Target, the anti-sigma factor antagonist of Cellulomonas aerilata: MIGDGGRRESAVDASARTTTYGDHVVVHVAGDIDVHTVGLLRDHLGPPVEAGRDLVVDLSRVTFLDSTGLGVLVTARKKADVRGGRMQLVVAGERVMKVFRITALTRLFTIHPTLETALAT

Starting nanobody, numbered sequentially along its chain: QVQLVESGGGLVQAGGSLRLSCAASGSVSSILQMGWYRQAPGKERELVAAILIGYGTTYYADSVKGRFTISRDNAKNTVYLQMNSLKPEDTAVYYCAALSRRTMEPYWGQGTQVTVSS

Co-folded model of the target and the binder:
């Protein structure tokens, strides 16, 4: 049963879960975020963004992030601004960090190397 | 390979408007983002505005938000930058860029000069 993706296949080897740490809402994301899995990310970001919460998106376990995933993140950031919330990211891997650098999204997001650092704000 | 051709730059008085165009040709199906960067003398090239291919999500540098609008004509593989309420500090060479998903490297246009006089 372990490794049988067909029965737990809500988003082919991708996952998200939401937790609360003090004043922060943390959305933990793992796996490949692309057109097939991006809905998982969007659905977890929606409620805290709409509520104007202080949101941290932990991408430290994300292995791949394409333009659809980037679009969801940018849209969420815009809405957080409108709702008076804050949105910060955790990016640990160089592969995903390169995506933020080459798209110049490092200028739009506050990005932390660890969840610990993000939560200290 | 992707080729980018910019047009629309020029001299304009402060408070005025300009519209830049960038037409992409070649291997355009691999583009994940198109955008505009600018470089003033003695400064580093900086993002101005970008549009993510797919859903068409846009984003802007804080210094231009509310004044500049990026848009895309899918049929012509062309992006536009509408620049309103121009300020002297907007004076720069403006470069179109296309980021290829395949190579993860930007393709650059030759640049077009925008000069805003006070």
């Amino acid at each position: 049963m372990i490794g049988d993706g067909g029965r737990r296949e809500s988003a082919v080897d991708a996952s998200a879960r939401t937790t609360t740490y003090g004043d922060h809402v943390v959305v933990h994301v793992a796996g490949d975020i692309d057109v097939h899995t991006v809905g998982l990310l969007r659905d977890h970001l929606g409620p805290p963004v709409e509520a104007g919460r202080d949101l941290v998106v932990d991408l430290s376990r994300v292995t791949f992030l394409d333009s659809t995933g980037l679009g969801v993140l940018v849209t969420a950031r815009k809405k957080a601004d409108v709702r008076g919330g804050r949105m910060q990211l955790v990016v640990a891997g160089e592969r995903v960090m390169k995506v933020f650098r080459i798209t110049a999204l490092t200028r739009l997001f506050t990005i932390h190397p660890t969840l610990e650092t993000a939560l200290a704000t | 390979q992707v080729q980018l051709v910019e047009s629309g730059g020029g001299l304009v008085q402060a408070g005025g408007s300009l519209r830049l165009s960038c037409a992409a040709s070649g291997s355009v199906s691999s583009i994940l983002q198109m955008g505009w960067y600018r470089q003033a003398p003695g400064k580093e090239r900086e993002l101005v505005a970008a549009i993510l291919i797919g859903y068409g999500t846009t984003y802007y540098a804080d210094s231009v938000k509310g004044r500049f609008t990026i848009s895309r004509d899918n049929a012509k593989n062309t992006v536009y930058l509408q620049m309103n309420s121009l300020k002297p500090e907007d004076t720069a060479v403006y470069y179109c860029a296309a980021l290829s998903r395949r190579t993860m490297e930007p393709y650059w246009g030759q640049g077009t000069q925008v000069t805003v006089s006070s």

Every structure and binding outcome here is computed, not measured.

## Trial 1: L52->R + Y55->A

In this model, L52->R + Y55->A appears to leave the binder far worse at binding the target than the starting design. In the binder's CDR2, L52 rests against target L70, and Y55 against target T68. The variant cannot be placed reliably. A charge beside a nonpolar patch and the loss of an aromatic ring are both plausible costs. The starting design remains the current lead.

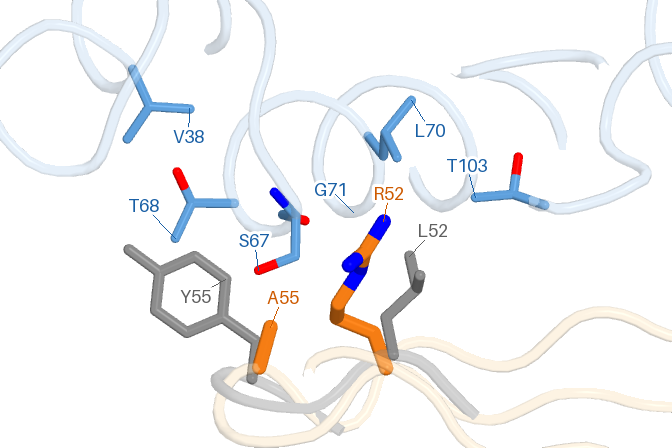
L52->R + Y55->A overlaid on the earlier pose near target T68 and L70, with old side chains gray, new ones orange and target residues blue. In every panel, a dashed line is a polar contact in that particular model; the description keeps to bonds found in a majority of the models.

## Trial 2: Q33->V

The binder bearing Q33->V is predicted to fall far short of the current lead. Q33, in CDR1, lies against target T103 and hydrogen-bonds to its backbone. Valine is shorter and has no polar side-chain group to make that bond, which may explain why no dependable pose emerges. Q33 stays.

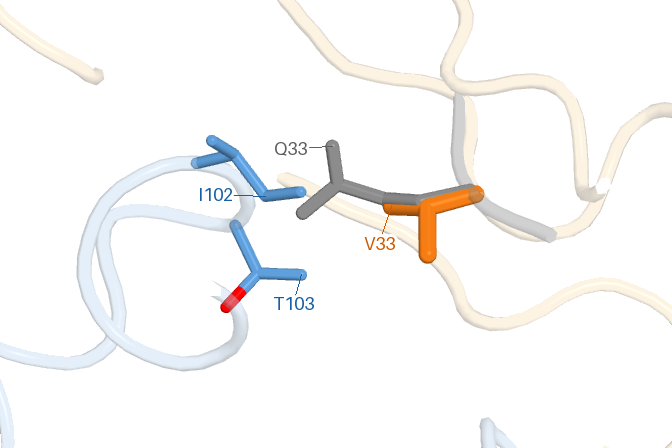
Q33->V overlaid on the earlier pose, beside target I102 and T103.

## Trial 3: Y59->T

After Y59->T, the binder is expected to bind much more loosely. Y59, in CDR2, contacts target V74, L105 and L108 while hydrogen-bonding to the backbone of target T103. Threonine keeps a hydroxyl but probably lacks the reach for either job, and the variant's placement is uncertain. The mutation is dropped.

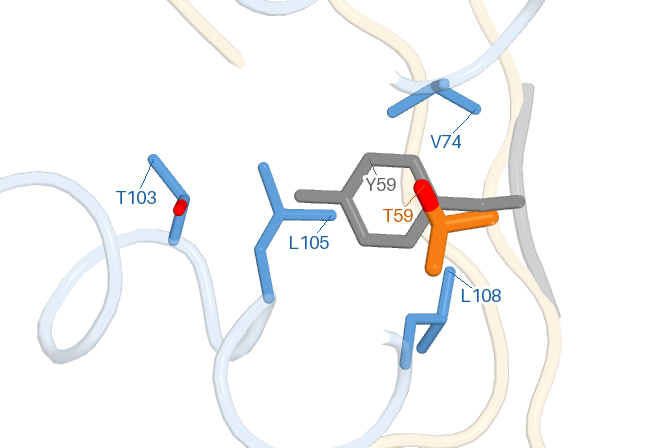
Y59->T overlaid on the earlier pose, among target V74, T103, L105 and L108.

## Trial 4: T58->D + M104->F

Following T58->D + M104->F, this binder is predicted to bind the target more tightly. In CDR3, M104 touches target V99 and I102, whereas F104 spans target D66, L70, V99 and T103. In CDR2, T58 has a backbone hydrogen bond to target K78, while D58 makes no lasting contact.

The pose shifts: binder L32 meets target S67, binder L52 moves from target L70 to V74, and binder Y55 from target T68 to G71. Binder I53 loses its backbone bond to target S67. The broad ring plausibly covers this largely nonpolar patch better than methionine, although neither mutation is tested alone. Both are carried into the current lead.

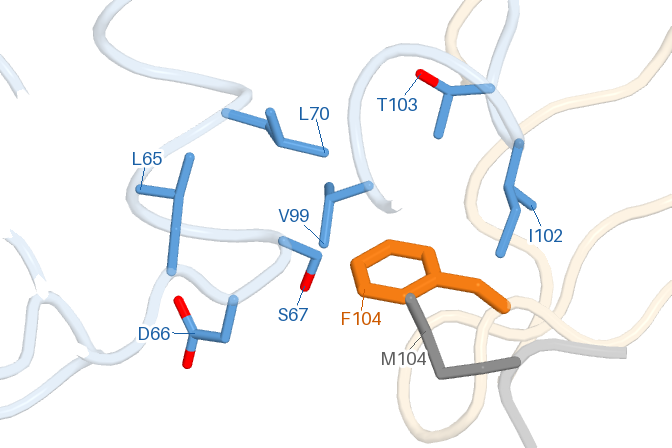
M104->F with the old binder overlaid on the new pose, near target D66, L70, V99 and T103.

## Trial 5: L32->S + F104->Y

Against the target, the L32->S + F104->Y form is predicted to perform far worse than the current lead. In CDR1, S32 only grazes target S67, where L32 sits snugly. Binder Y104 keeps the ring's contacts, adding target I102 and a hydrogen bond to the target S67 backbone. The shifted pose brings other new hydrogen bonds but breaks the one from binder Q33 to target T103. Extra polar contacts apparently do not make up for the losses, and the pair is discarded.

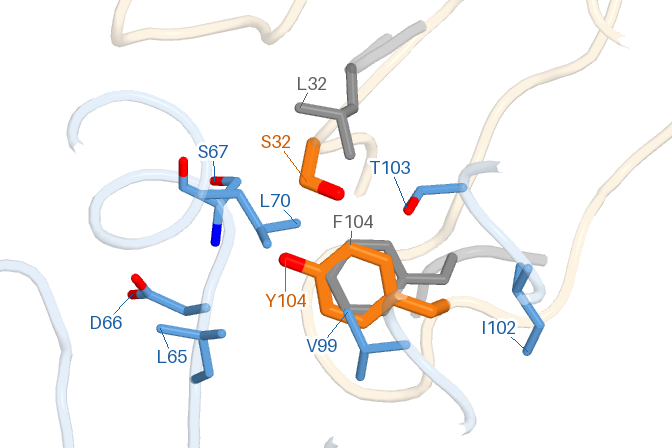
L32->S + F104->Y beside target D66, S67, L70, I102 and T103.

## Trial 6: Y55->R + Y59->S

In this model, Y55->R + Y59->S appears to make the binder worse at binding the target. The nanobody adopts a different pose. Its residue 55 leaves target G71 and K78 to touch D13 and form salt bridges with D32 and D34. Its residue 59 leaves the target's T103 to L105 stretch for T63. Arginine suits the acidic cluster, but that seems a poor trade for the original site. The current lead stands.

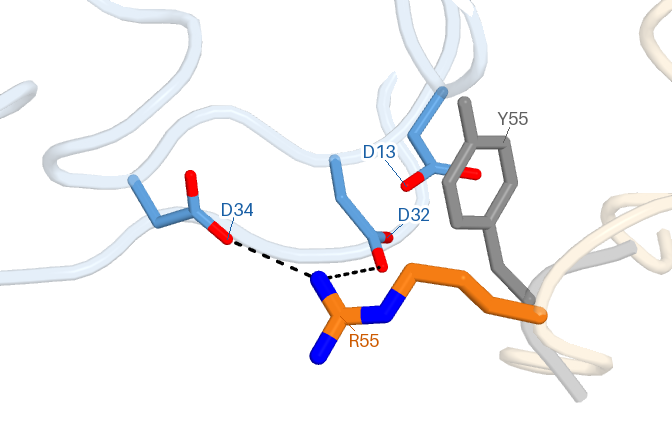
Y55->R with the old binder overlaid on the new pose, near target D13, D32 and D34.

## Trial 7: G56->Y + F104->N

The binder bearing G56->Y + F104->N underperforms the current lead by a wide margin in the prediction. G56, in CDR2, brushes target K78, and Y56 finds no stable partner. Binder N104 contacts target K98 in place of the patch that phenylalanine covers. The pose shifts, and binder Q33 loses its bond to target T103. A small polar amide probably suits that patch poorly, though Y56 may share the blame. Neither mutation is kept.

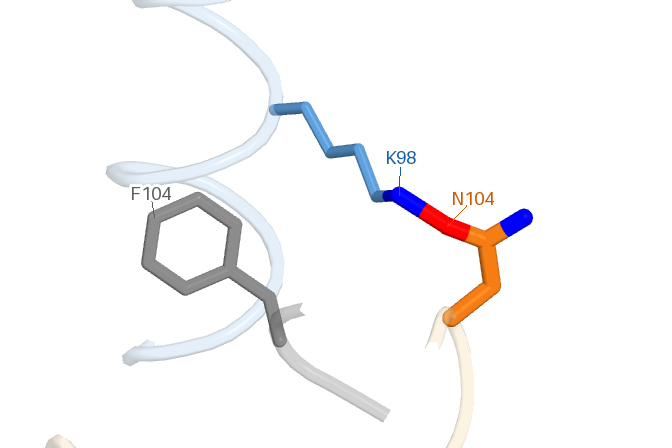
F104->N with the old binder overlaid on the new pose, beside target K98.

## Trial 8: Y59->G + L99->F

After Y59->G + L99->F, modelled binding is much looser, with no trustworthy pose. Glycine removes the side chain that bonds to target T103 and leans on A104 and L105. In the binder's CDR3, L99 already lies against target I102 and T103, so a bulkier ring might crowd them. Losing the tyrosine could be enough by itself, given trial 3. Both mutations are dropped.

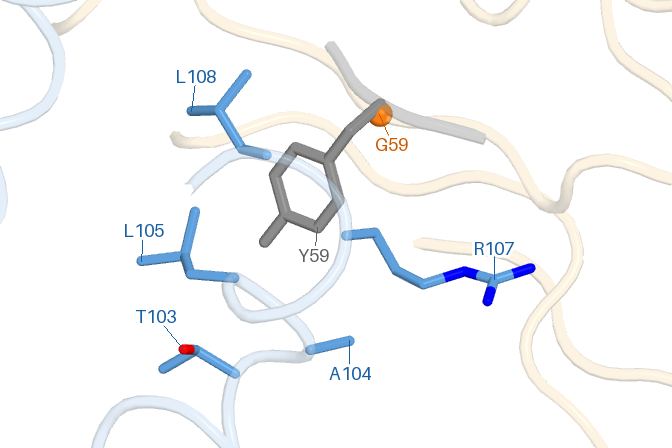
Y59->G overlaid on the earlier pose, near target T103, A104 and L105.

## Trial 9: Y55->W + G56->E

Following Y55->W + G56->E, this binder is expected to bind about as tightly as the current lead. Binder W55 reproduces the tyrosine's contact with target G71 and its backbone bond to target K78. Binder E56 adds a backbone bond to the same lysine, while binder L32 loses touch with target S67. Position 55 seems to accept either large aromatic, but with no net gain the current lead stays.

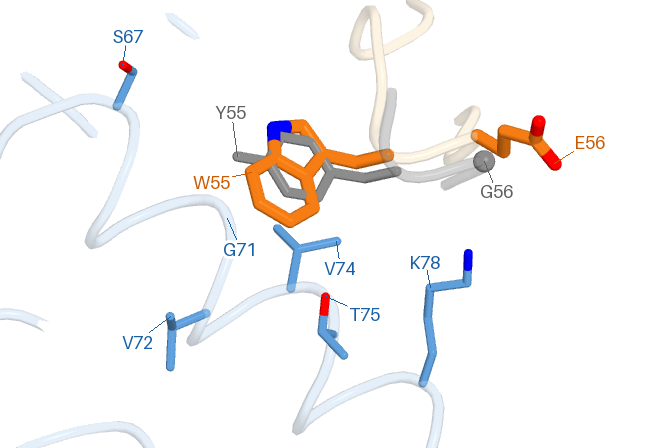
Y55->W + G56->E beside target G71, V74 and K78.

## Trial 10: Y59->T + F104->L

Against the target, the Y59->T + F104->L form is computed to fare far worse than the current lead. No reliable pose is found. Threonine presumably cannot reach the target T103 backbone, and leucine offers less surface than phenylalanine to target L70 and V99. Because Y59->T is already damaging alone, this says little about the leucine. The pair is set aside.

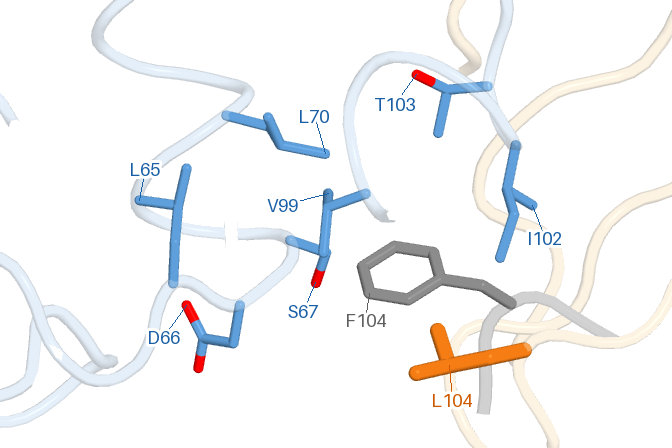
F104->L overlaid on the earlier pose, near target D66, L70, V99 and T103.

## Trial 11: Y59->F + R101->Q

In this model, Y59->F + R101->Q appears to weaken binding greatly. Binder F59 still touches target L105 but has no hydroxyl for the T103 backbone. In CDR3, R101 only skims target S67, whereas Q101 contacts target F64 and D66 and bonds to the L65 backbone. As the pose shifts, binder Q33 also loses its bond to target T103, and binder F104 leaves target L70. The glutamine's new contacts do not seem to compensate, and neither mutation is retained.

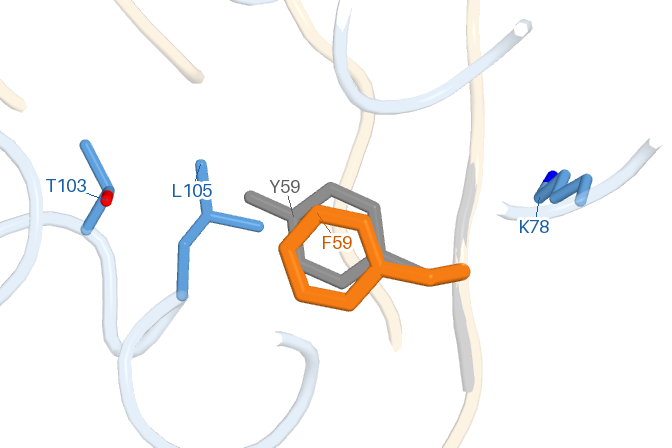
Y59->F with the old binder overlaid on the new pose, near target K78, T103 and L105.

## Trial 12: Y59->M + L99->G

The binder bearing Y59->M + L99->G is predicted to trail far behind the current lead. Binder M59 reaches target L105 and L108 but lacks the bond to T103. Binder G99 scarcely meets target I102, where leucine covers both I102 and T103. The pose shifts, taking binder F104 off target L70 and V99. Lost hydrogen bonding and lost packing may both contribute. The current lead is unchanged.

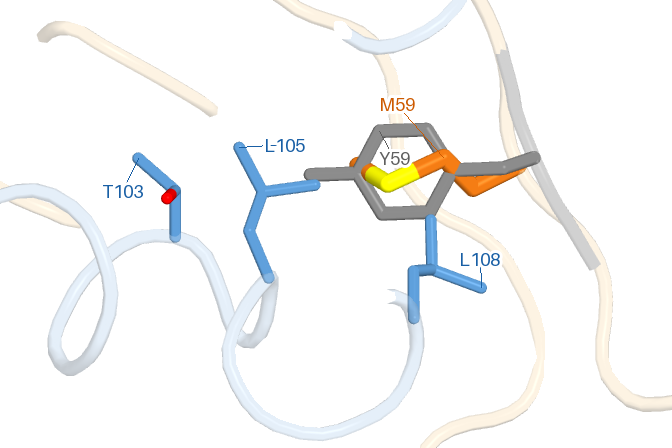
Y59->M with the old binder overlaid on the new pose, near target T103, L105 and L108.

## Trial 13: T57->V

After T57->V, the binder is predicted to bind tighter. T57, in CDR2, sits against target V74 and L108. Valine keeps both contacts and adds target K78. Nearby, binder Y55 gains target V74, and binder Y59 gains target R107. Valine has nearly the shape of threonine, with a methyl in place of the hydroxyl, so it probably matches these nonpolar neighbors better without needing more room. This variant becomes the current lead.

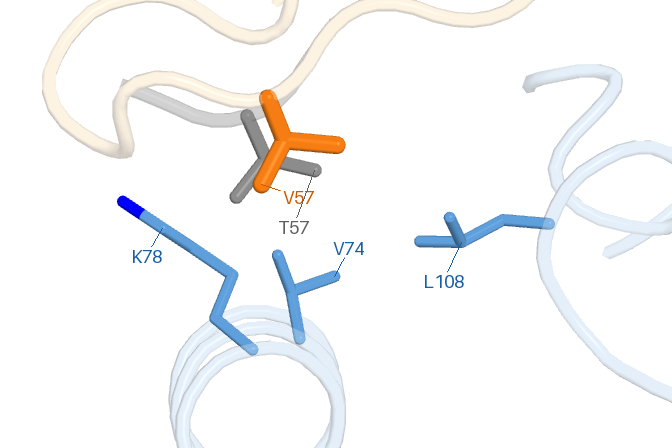
T57->V among target V74, K78 and L108.

## Trial 14: L99->V + P106->Q

Following L99->V + P106->Q, this binder is expected to hold the target more tightly. The smaller valine at binder position 99 keeps target I102 but gives up T103. Further along CDR3, P106 has no persistent contact, while Q106 lies against target I102 and hydrogen-bonds to its backbone. That bond is a plausible source of the gain, but the two mutations are not separated. Both join the current lead.

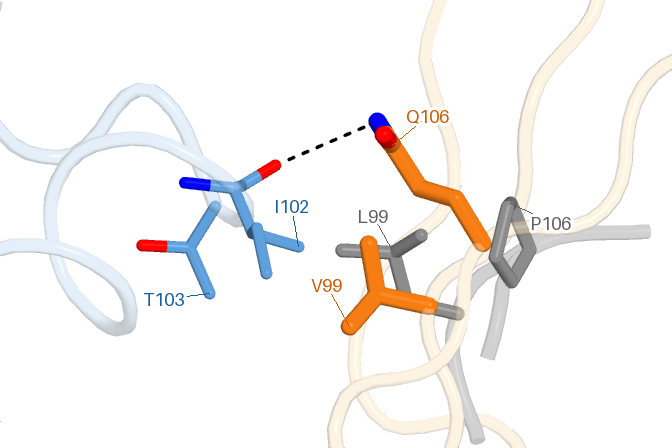
L99->V + P106->Q beside target I102 and T103.

## Trial 15: Y59->F

Against the target, the Y59->F form performs far worse than the current lead in the model. The ring still contacts target A104, L105 and R107, but the hydrogen bond to the T103 backbone disappears, and binder V57 loses target L108. Since only a hydroxyl is removed, this is the clearest sign that the bond matters and that ring packing cannot replace it. Y59 stays.

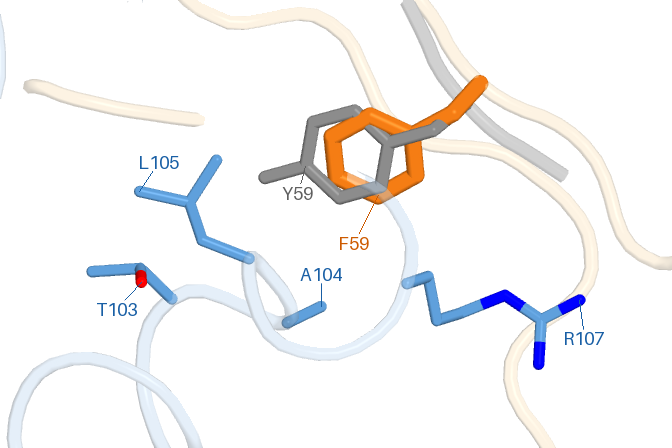
Y59->F beside target T103, A104, L105 and R107.

## Trial 16: Q33->S + V57->I

In this model, Q33->S + V57->I appears to leave the binder worse at binding the target. Binder S33, probably too short, loses the glutamine's bond to target T103. Binder I57 keeps target V74 and L108 but not K78. Elsewhere, binder V99 picks up target T103, and binder L32 leaves target S67. The missing bond echoes trial 2, although the isoleucine may also cost something. Neither is adopted.

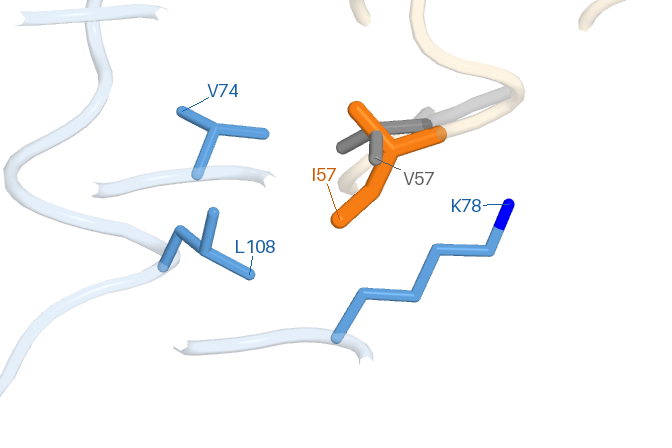
V57->I among target V74, K78 and L108.

## Trial 17: V57->F

The binder bearing V57->F is predicted to underperform the current lead severely. Binder F57 keeps target L108 but exchanges V74 and K78 for L105. Binder Y59 now hydrogen-bonds to target R107 instead of the T103 backbone, and framework residue L47 loses target A104 and R107. The ring seems too large for this spot, disturbing the neighboring tyrosine. V57 stays.

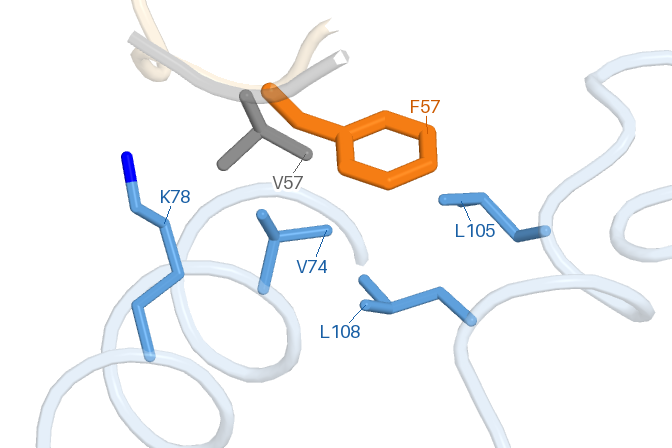
V57->F among target V74, K78, L105 and L108.

## Trial 18: G56->D + F104->A

After G56->D + F104->A, the binder is expected to bind more loosely. Binder D56 makes no consistent contact, where glycine grazes target K78. The new alanine touches only target K98, giving up the ring's contacts with target D66, S67, L70, V99 and T103. In the shifted pose, binder L32 and L52 settle on target L70, and binder Y55 loses its backbone bond to target K78. A methyl group is probably too small to stand in for the ring, though its effect is not isolated. Both mutations are dropped.

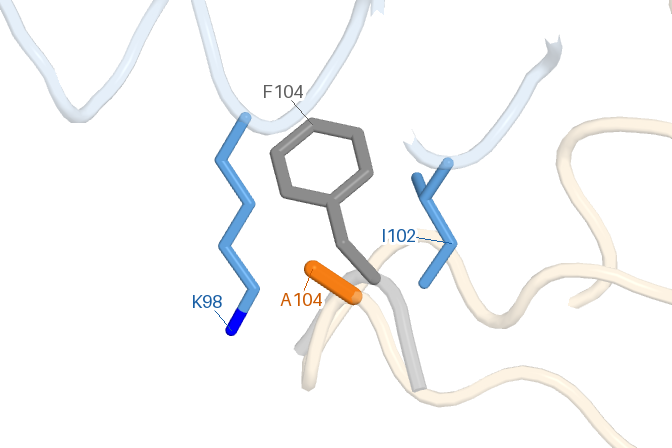
F104->A with the old binder overlaid on the new pose, near target K98 and I102.

## Final design

The best design is the lead from trial 14, carrying T57->V + T58->D + L99->V + M104->F + P106->Q. It is predicted to bind far better than the starting nanobody, and its interface is modelled with confidence.

Final sequence: QVQLVESGGGLVQAGGSLRLSCAASGSVSSILQMGWYRQAPGKERELVAAILIGYGVDYYADSVKGRFTISRDNAKNTVYLQMNSLKPEDTAVYYCAAVSRRTFEQYWGQGTQVTVSS

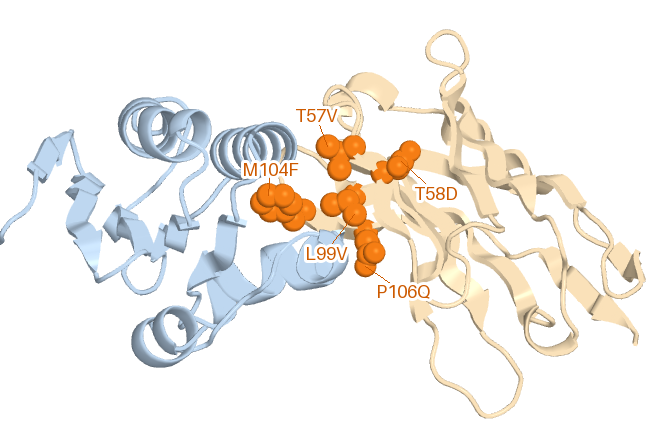
The whole final complex, with the target pale blue, the binder pale orange and side chains that differ from the start as orange spheres.

## What this target wants

The predictions favor hydrogen bonds to the target backbone at I102 and T103, surrounded by nonpolar packing. Binder Y59 and Q33 both bond to target T103, and every variant replacing either fares worse. Binder Q106 extends the pattern to target I102, which binder V99 also touches, although these two are tested only together.

For packing, the predictions favor a compact nonpolar valine at binder position 57, against target V74 and L108. They also favor phenylalanine at binder position 104, over target L70 and V99, with the caveat that all evidence there comes from paired mutations. Binder L52 and an aromatic at position 55 cover the target helix around G71 and V74.

The changes to avoid are removing the binder's Y59 hydroxyl, shortening Q33, putting a bulky ring at position 57 and, less certainly, placing a small or polar residue at position 104. New hydrogen bonds or salt bridges elsewhere do not rescue predicted binding in any variant that loses a bond to the target T103 backbone.